Biochemist: A tryptophan stands out on one of the helices at this site. It belongs to our target, a bacterial DUF721 domain-containing protein, which faces a helical minibinder of 85 residues.

Target: MSRRSPLRQPIPVGEVLQKILKPADLRLTEQRARIRWAWEQAVAEQFKAQSRLVDYQRKILWIEVPSSLWMQELQFVKPQILANLNELLGSGVVNDLRFRIGTEKQAKC

Starting binder: MVSKKEAKRLLRRFKKALRAFVRAWRALKRAQKEGDGKKTRKALRAFKREQRRARKEVKKLHKNGVISPLDADFVFYLLDQYAKQ

Modelled complex:
């Protein structure tokens, strides 16, 4: 009883979460939830209201933007967003961001 | 650094808090679906209490090195997603 085995590295929390959180509760898989979380951390605040993560397939994130002007703005910062995503998720999870113009627009008039 | 035995104890506490959090969330969703205003207010208070308790357990896991800082942030994010439902 006198020896203790120290924890050498943090435990991945995902195994604990999936045993208790059911996909039906959030309509999310863990990978999809991590990608949404990472997107919200990776994009600068000024772009958050003007961009919406709509899909993740074949390691490509699809982002809706309200206009071609915002598409240009996001294209300019795309390399930094990808770098931030890779830091949060690890390499090989998101290979590209692609943008398309969406229909849901909040106009202040 | 904590022992593996202490890490297991902290994880058990976290799991218990997370189950209580999910039960409180489901009770809130049921009360909302039934349209009972008094039941909803009571369930909301219980949900907020269990959210605070679950967040405290995440902080303990992180402080003691049981989970990484990124995993702690991810769990906080998930708890907030339940609150937005």
């Amino acid at each position: 009883m006198s020896r203790r085995s120290p924890l050498r590295q943090p435990i991945p929390v995902g195994e604990v979460l999936q045993k208790i959180l059911k996909p039906a509760d959030l309509r999310l898989t863990e990978q999809r939830a991590r990608i949404r979380w990472a997107w919200e951390q990776a994009v600068a605040e000024q772009f958050k209201a003007q961009s919406r993560l709509v899909d993740y397939q074949r390691k490509i994130l699809w982002i809706e933007v309200p206009s071609s002007l915002w598409m240009q703005e996001l294209q300019f910062v795309k390399p930094q967003i990808l770098a931030n995503l890779n830091e949060l998720l690890g390499s090989g999870v998101v290979n590209d961001l692609r943008f398309r113009i969406g229909t849901e627009k909040q106009a202040k008039c | 650094m904590v022992s593996k035995k202490e890490a297991k104890r902290l994880l058990r506490r976290f799991k218990k808090a997370l189950r209580a959090f999910v039960r409180a969330w489901r009770a809130l969703k049921r009360a909302q679906k039934e349209g009972d205003g008094k039941k909803t207010r009571k369930a909301l208070r219980a949900f907020k209490r269990e959210q605070r308790r679950a967040r405290k357990e995440v902080k303990k896991l992180h402080k003691n090195g049981v989970i990484s800082p990124l995993d702690a942030d991810f769990v906080f994010y998930l708890l907030d997603q339940y609150a937005k439902q």

Structural biologist: That is the target's Trp37. Every structure and binding outcome here is a computed prediction, not a measurement. Substitutions are in the binder, and each mutant is built on and compared with the best design so far, the incumbent.

Biochemist: Take S3N+F74M. Ser3, in the binder's opening loop, touches target Arg4; Phe74, in helix 3, lies against target Glu30, Ala33, Arg34 and Trp37.

Structural biologist: Predicted binding is greatly reduced, with no reliable pose. Flexible methionine may fill that surface less well than a ring, but Asn3 could share the blame.

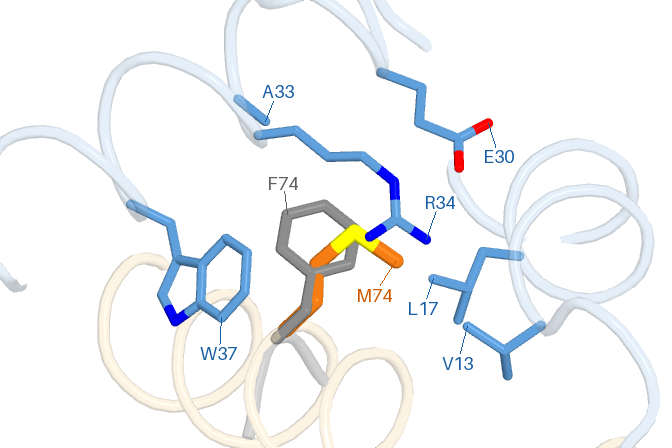
F74M, overlaid on the earlier pose near target Ala33, Arg34 and Trp37, with the old side chain gray, the new orange and target residues blue. Dashes in these pictures mark polar contacts in a single prediction; only those that persist from model to model count as bonds in the text.

Biochemist: What about K4A+S68R+L78M? Lys4 pairs backbones with target Ser5, Ser68 grazes target Pro10, and Leu78 brushes target Leu17, Leu21, Leu26 and Ala33.

Structural biologist: It is far inferior by the score. The binder cannot be placed confidently, so contacts cannot identify the cause.

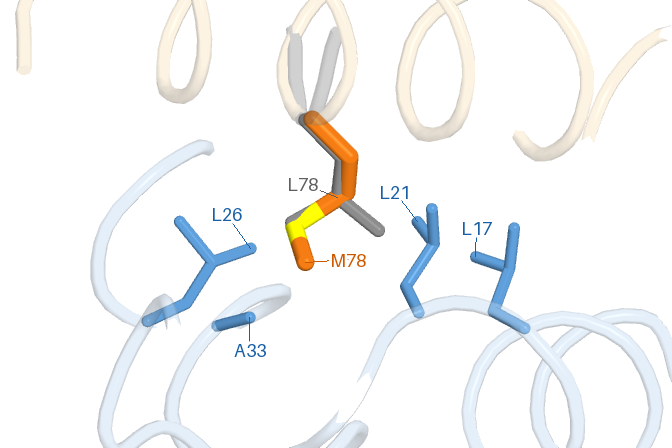
L78M beside target Leu17, Leu21, Leu26 and Ala33.

Biochemist: And K16R, in helix 1, where lysine makes no lasting target contact?

Structural biologist: Predicted binding is essentially unchanged. Arginine keeps the charge and likewise finds no steady partner.

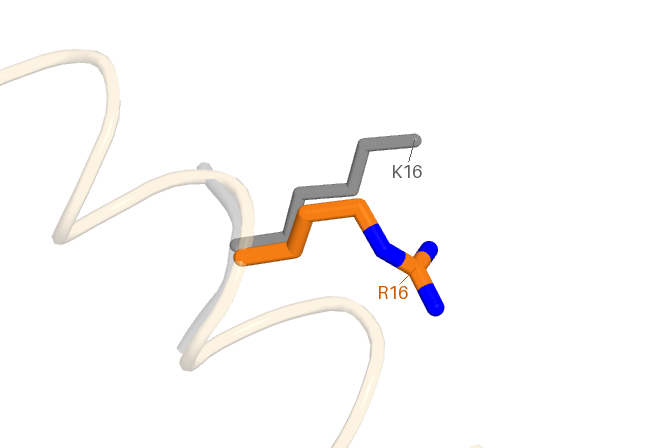
K16R, with no target residue near enough to draw.

Biochemist: In F14Y+I67A, Phe14 of helix 1 starts against target Val16 and Leu17, and the loop residue Ile67 against target Val13.

Structural biologist: The pair is predicted to impair binding severely, leaving no trustworthy pose. Adding a hydroxyl or shrinking a side chain could each spoil this greasy patch.

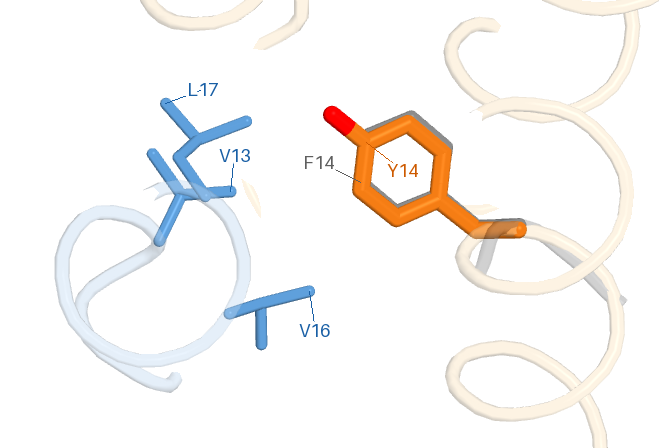
F14Y, overlaid on the earlier pose near target Val13, Val16 and Leu17.

Biochemist: How does K15I fare? The lysine rests on target Val16 and Ile20.

Structural biologist: Predicted binding hardly moves. Isoleucine touches the same residues, suggesting that lysine's hydrocarbon stem already does the job.

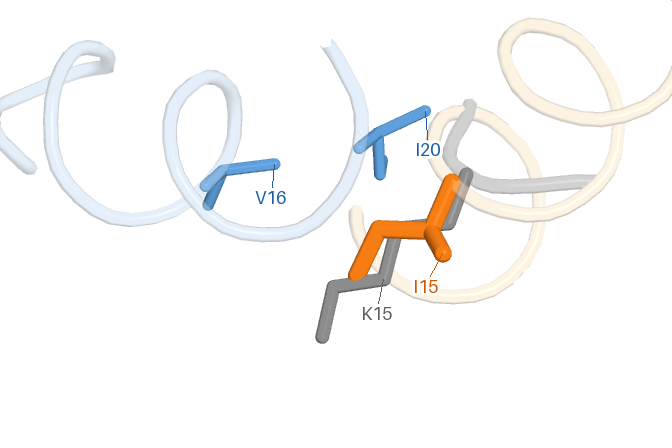
K15I against target Val16 and Ile20.

Biochemist: Then D73S, in helix 3, where aspartate only skims target Trp37.

Structural biologist: This is predicted to improve binding, and becomes the incumbent. Serine nestles against the tryptophan and hydrogen-bonds to it. A small, uncharged side chain plausibly sits more easily beside that ring.

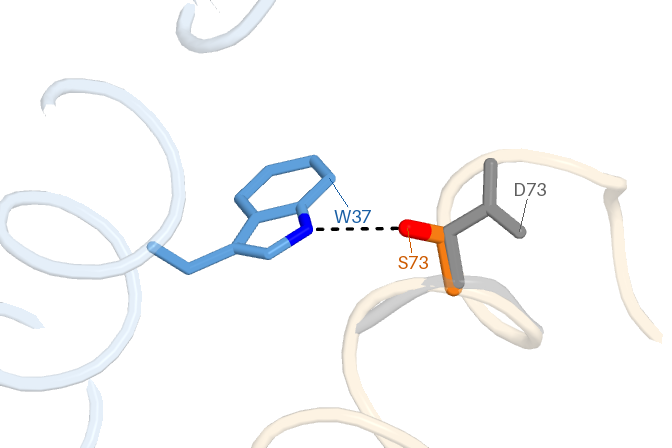
D73S beside target Trp37.

Biochemist: A7S+R19Q alters helix 1, where Ala7 grazes target Leu7 and Arg19 leans on target Ile20.

Structural biologist: The mutant is inferior by the score. Gln19 still reaches target Ile20, but Ser7 has no steady contact, and binder Val2 and Lys4 lose their backbone hydrogen bonds to target Leu7 and Ser5. That loosening may be the cost.

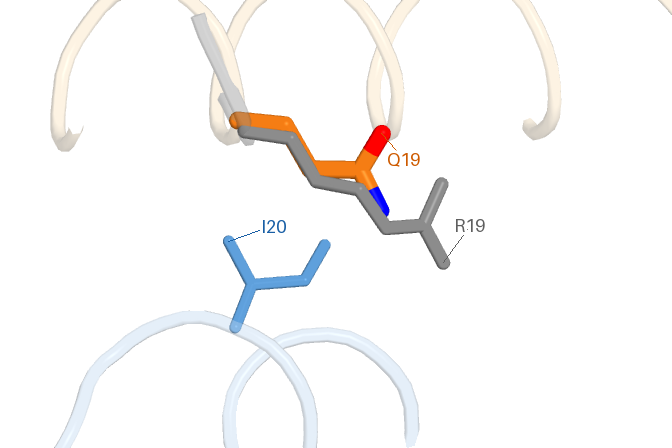
R19Q next to target Ile20.

Biochemist: And R19M+V66L? Arg19 lies on target Ile20, while the loop residue Val66 pairs backbones with target Ile11.

Structural biologist: Predicted binding is reduced. Met19 keeps its contact, and Leu66 adds packing against target Ile11. However, the same N-terminal hydrogen bonds disappear, and binder Phe14 leaves target Leu17. Both mutants lacking Arg19 suffer, though neither isolates its role.

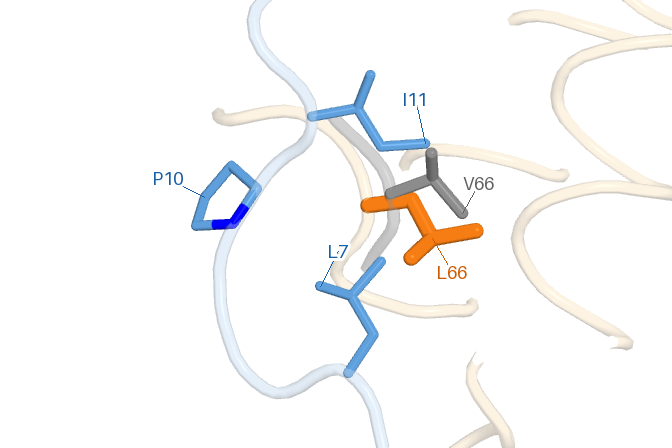
V66L near target Leu7, Pro10 and Ile11.

Biochemist: What does Y77V do? This helix 3 tyrosine covers target Arg36, Trp37 and Glu40.

Structural biologist: It is level by the score, so the incumbent stays. Valine keeps target Arg36 and Trp37 and trades Glu40 for Ala33. Helix 1 gains packing on target Leu26, while binder Asp71 loses its salt bridge to target Arg34. The changes seem to cancel.

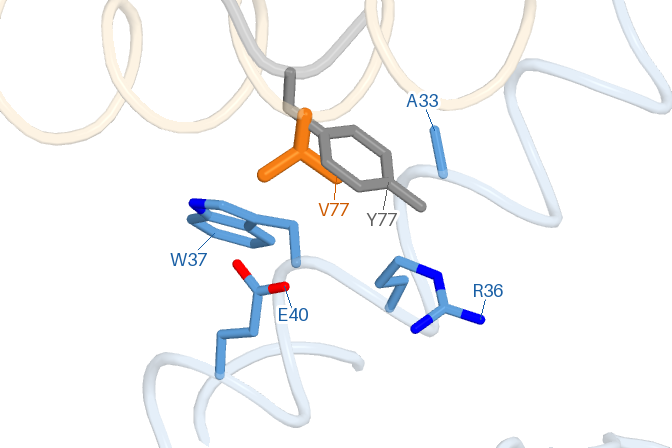
Y77V among target Ala33, Arg36, Trp37 and Glu40.

Biochemist: Consider R26K+F74L. Arg26 forms a salt bridge with target Asp25; Phe74 now touches target Leu17, Glu30, Ala33, Arg34 and Trp37.

Structural biologist: Together they are predicted to impair binding. Lys26 loses the bridge, and Leu74 retains only target Leu17 and Trp37. Arginine's reach, the ring's breadth or both probably matter.

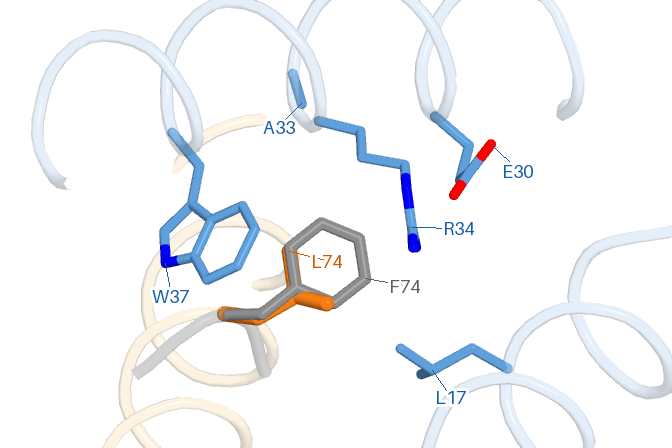
F74L facing target Leu17, Glu30, Ala33, Arg34 and Trp37.

Biochemist: Now L18F+Y77V+Q81E. Leu18 meets target Ile20 and Leu21, Tyr77 covers target Arg36, Trp37 and Glu40, and Gln81 touches target Leu26.

Structural biologist: Predicted binding is greatly improved, and all three carry forward. Phe18 additionally reaches target Leu17, and Val77 again takes up target Ala33. Glu81 lies along target Thr29, Arg32 and Ala33, forming a salt bridge with Arg36. Since Y77V alone is neutral, the gain probably involves fuller hydrophobic packing at 18, charge pairing at 81, or both.

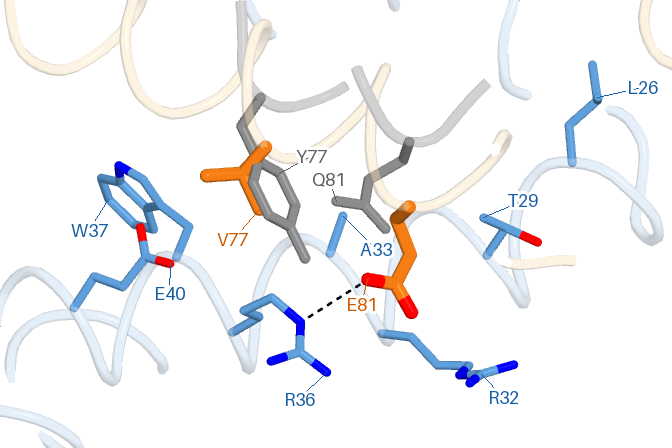
Y77V and Q81E near target Thr29, Arg32, Ala33, Arg36 and Trp37.

Biochemist: What of S3L+Y82F? Ser3 now just brushes target Ser5, Pro6 and Leu7. Tyr82 sits on target Leu26 and Thr29, hydrogen-bonding to the leucine's backbone.

Structural biologist: It is superior by the score and takes over as incumbent. Leu3 lies against target Arg4, while Phe82 keeps the packing without the hydrogen bond. The hydroxyl looks dispensable, though either substitution could supply the gain.

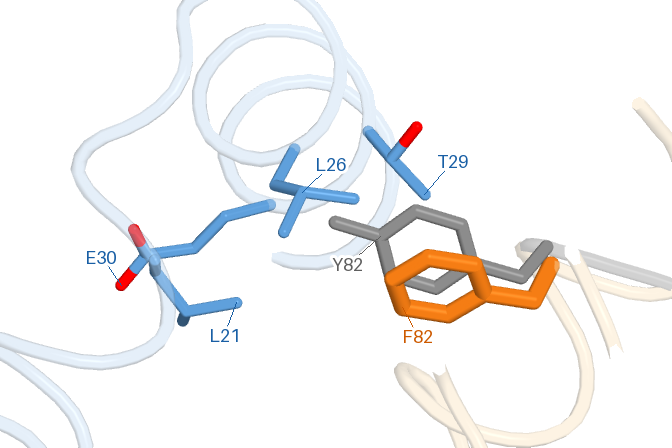
Y82F near target Leu21, Leu26, Thr29 and Glu30.

Biochemist: And L11T, where the helix 1 leucine contacts target Val16?

Structural biologist: Predicted binding stays about the same. Threonine preserves the contact, so a smaller side chain apparently suffices. The incumbent keeps leucine.

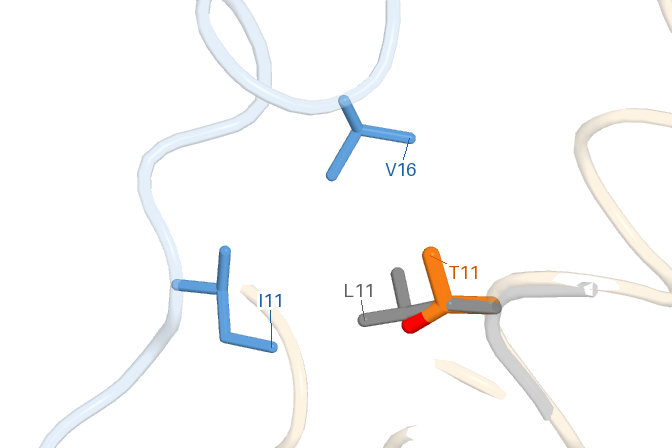
L11T near target Ile11 and Val16.

Biochemist: Take D71F+S73F. Asp71 touches target Val13 and hydrogen-bonds to its backbone; Ser73 hydrogen-bonds to target Trp37.

Structural biologist: Predicted binding is sharply reduced, and no dependable pose emerges. Phenylalanine side chains can make neither bond and may crowd the interface, though their effects cannot be separated.

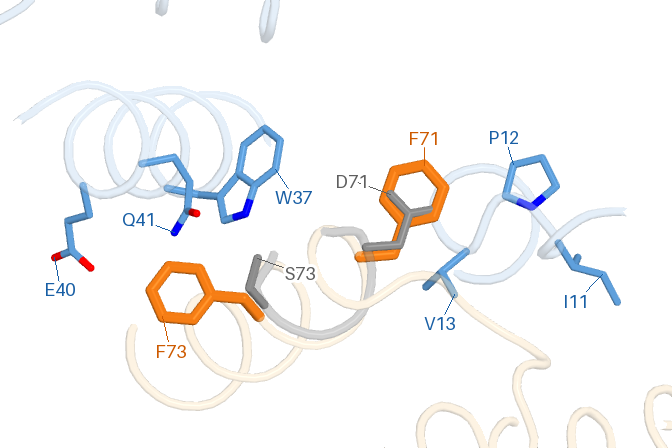
D71F and S73F near target Pro12, Val13, Trp37 and Gln41.

Biochemist: How about E81Y? In the incumbent, Glu81 touches target Thr29, Arg32 and Ala33, with salt bridges to Arg32 and Arg36.

Structural biologist: This single substitution is predicted to impair binding heavily. Tyrosine still touches target Thr29 and Arg32, but the bridges vanish. So do binder Arg26's bridge to target Asp25 and the hydrogen bonds from binder Leu70 and Ser73 to target Trp37. The negative charge likely helps seat the wider interface.

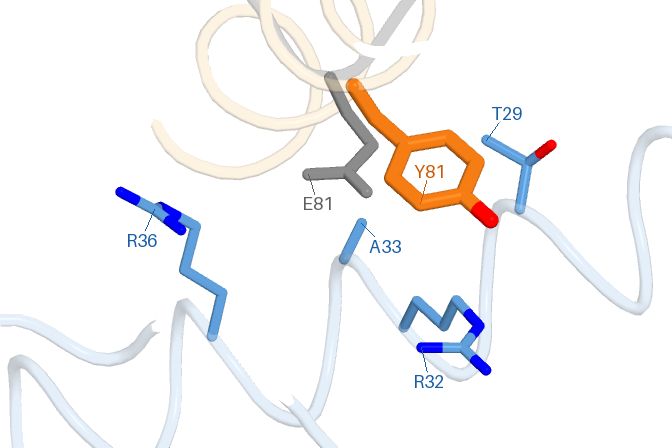
E81Y facing target Thr29, Arg32, Ala33 and Arg36.

Biochemist: And K4V+K5R+S73D? Lys4 touches target Arg3, Pro6 and Leu7 and pairs backbones with Ser5. Lys5 pairs backbones with target Arg3, and Ser73 bonds to target Trp37.

Structural biologist: Predicted binding is effectively unchanged, and the incumbent stands. Val4 and Arg5 keep the backbone bonds, which need no particular side chain, although Arg5 approaches the like charges of target Arg3 and Arg4. Asp73 loses the tryptophan bond, so serine's earlier advantage may depend on context or be offset here.

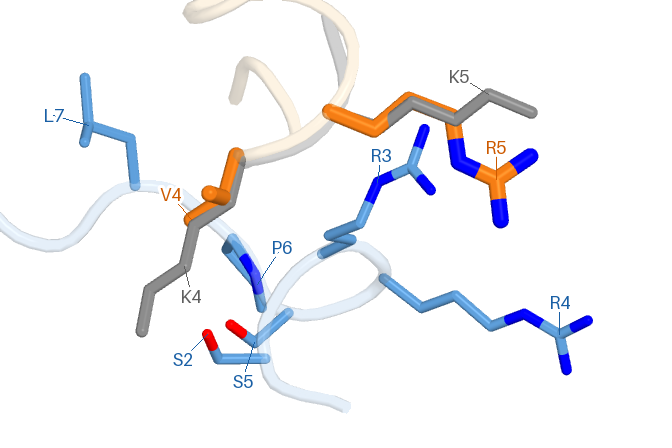
K4V and K5R alongside target Arg3, Arg4, Ser5, Pro6 and Leu7.

Biochemist: Which design comes out best overall?

Structural biologist: The one carrying S3L+L18F+D73S+Y77V+Q81E+Y82F. It is far superior to the start by the score, with a confidently predicted interface.

Final binder: MVLKKEAKRLLRRFKKAFRAFVRAWRALKRAQKEGDGKKTRKALRAFKREQRRARKEVKKLHKNGVISPLDASFVFVLLDEFAKQ

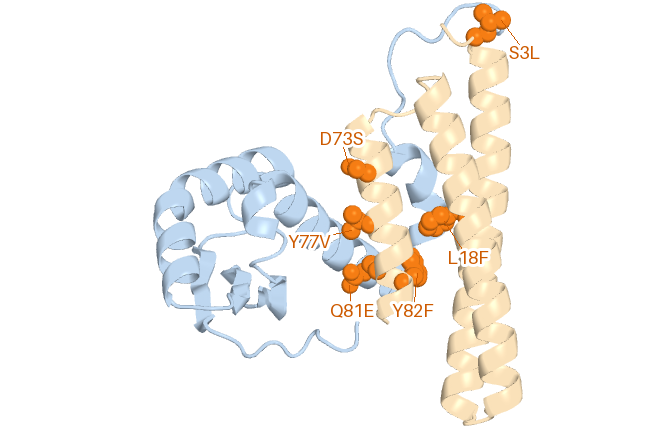
The final complex, target pale blue and binder pale orange, with side chains that differ from the start as orange spheres.

Biochemist: So what does this target want from a binder?

Structural biologist: The predictions favor hydrophobic cover with well-placed polar anchors. Binder Phe14 and Phe18 cover the greasy stretch of target Val16, Leu17, Ile20 and Leu21. Binder Phe74 and Val77 meet target Ala33 and Trp37, and Phe82 meets target Leu26.

The clearest preference is glutamate at binder position 81, facing target Arg32 and Arg36. The modelled interface also uses binder Arg26 against target Asp25, Asp71 against the backbone of target Val13, and backbone pairing with the target's N-terminal loop. Serine at binder position 73 suits target Trp37, though not indispensably. Binder positions 11, 15, 16 and 77 tolerate the alternatives tried.

Above all, the predictions argue against trading the charge at 81 for an aromatic ring. With less certainty, since these substitutions come in combinations, they disfavor bulky rings at 71 and 73, replacing Phe74 or Arg19, shortening Arg26, and making Phe14 more polar while trimming Ile67.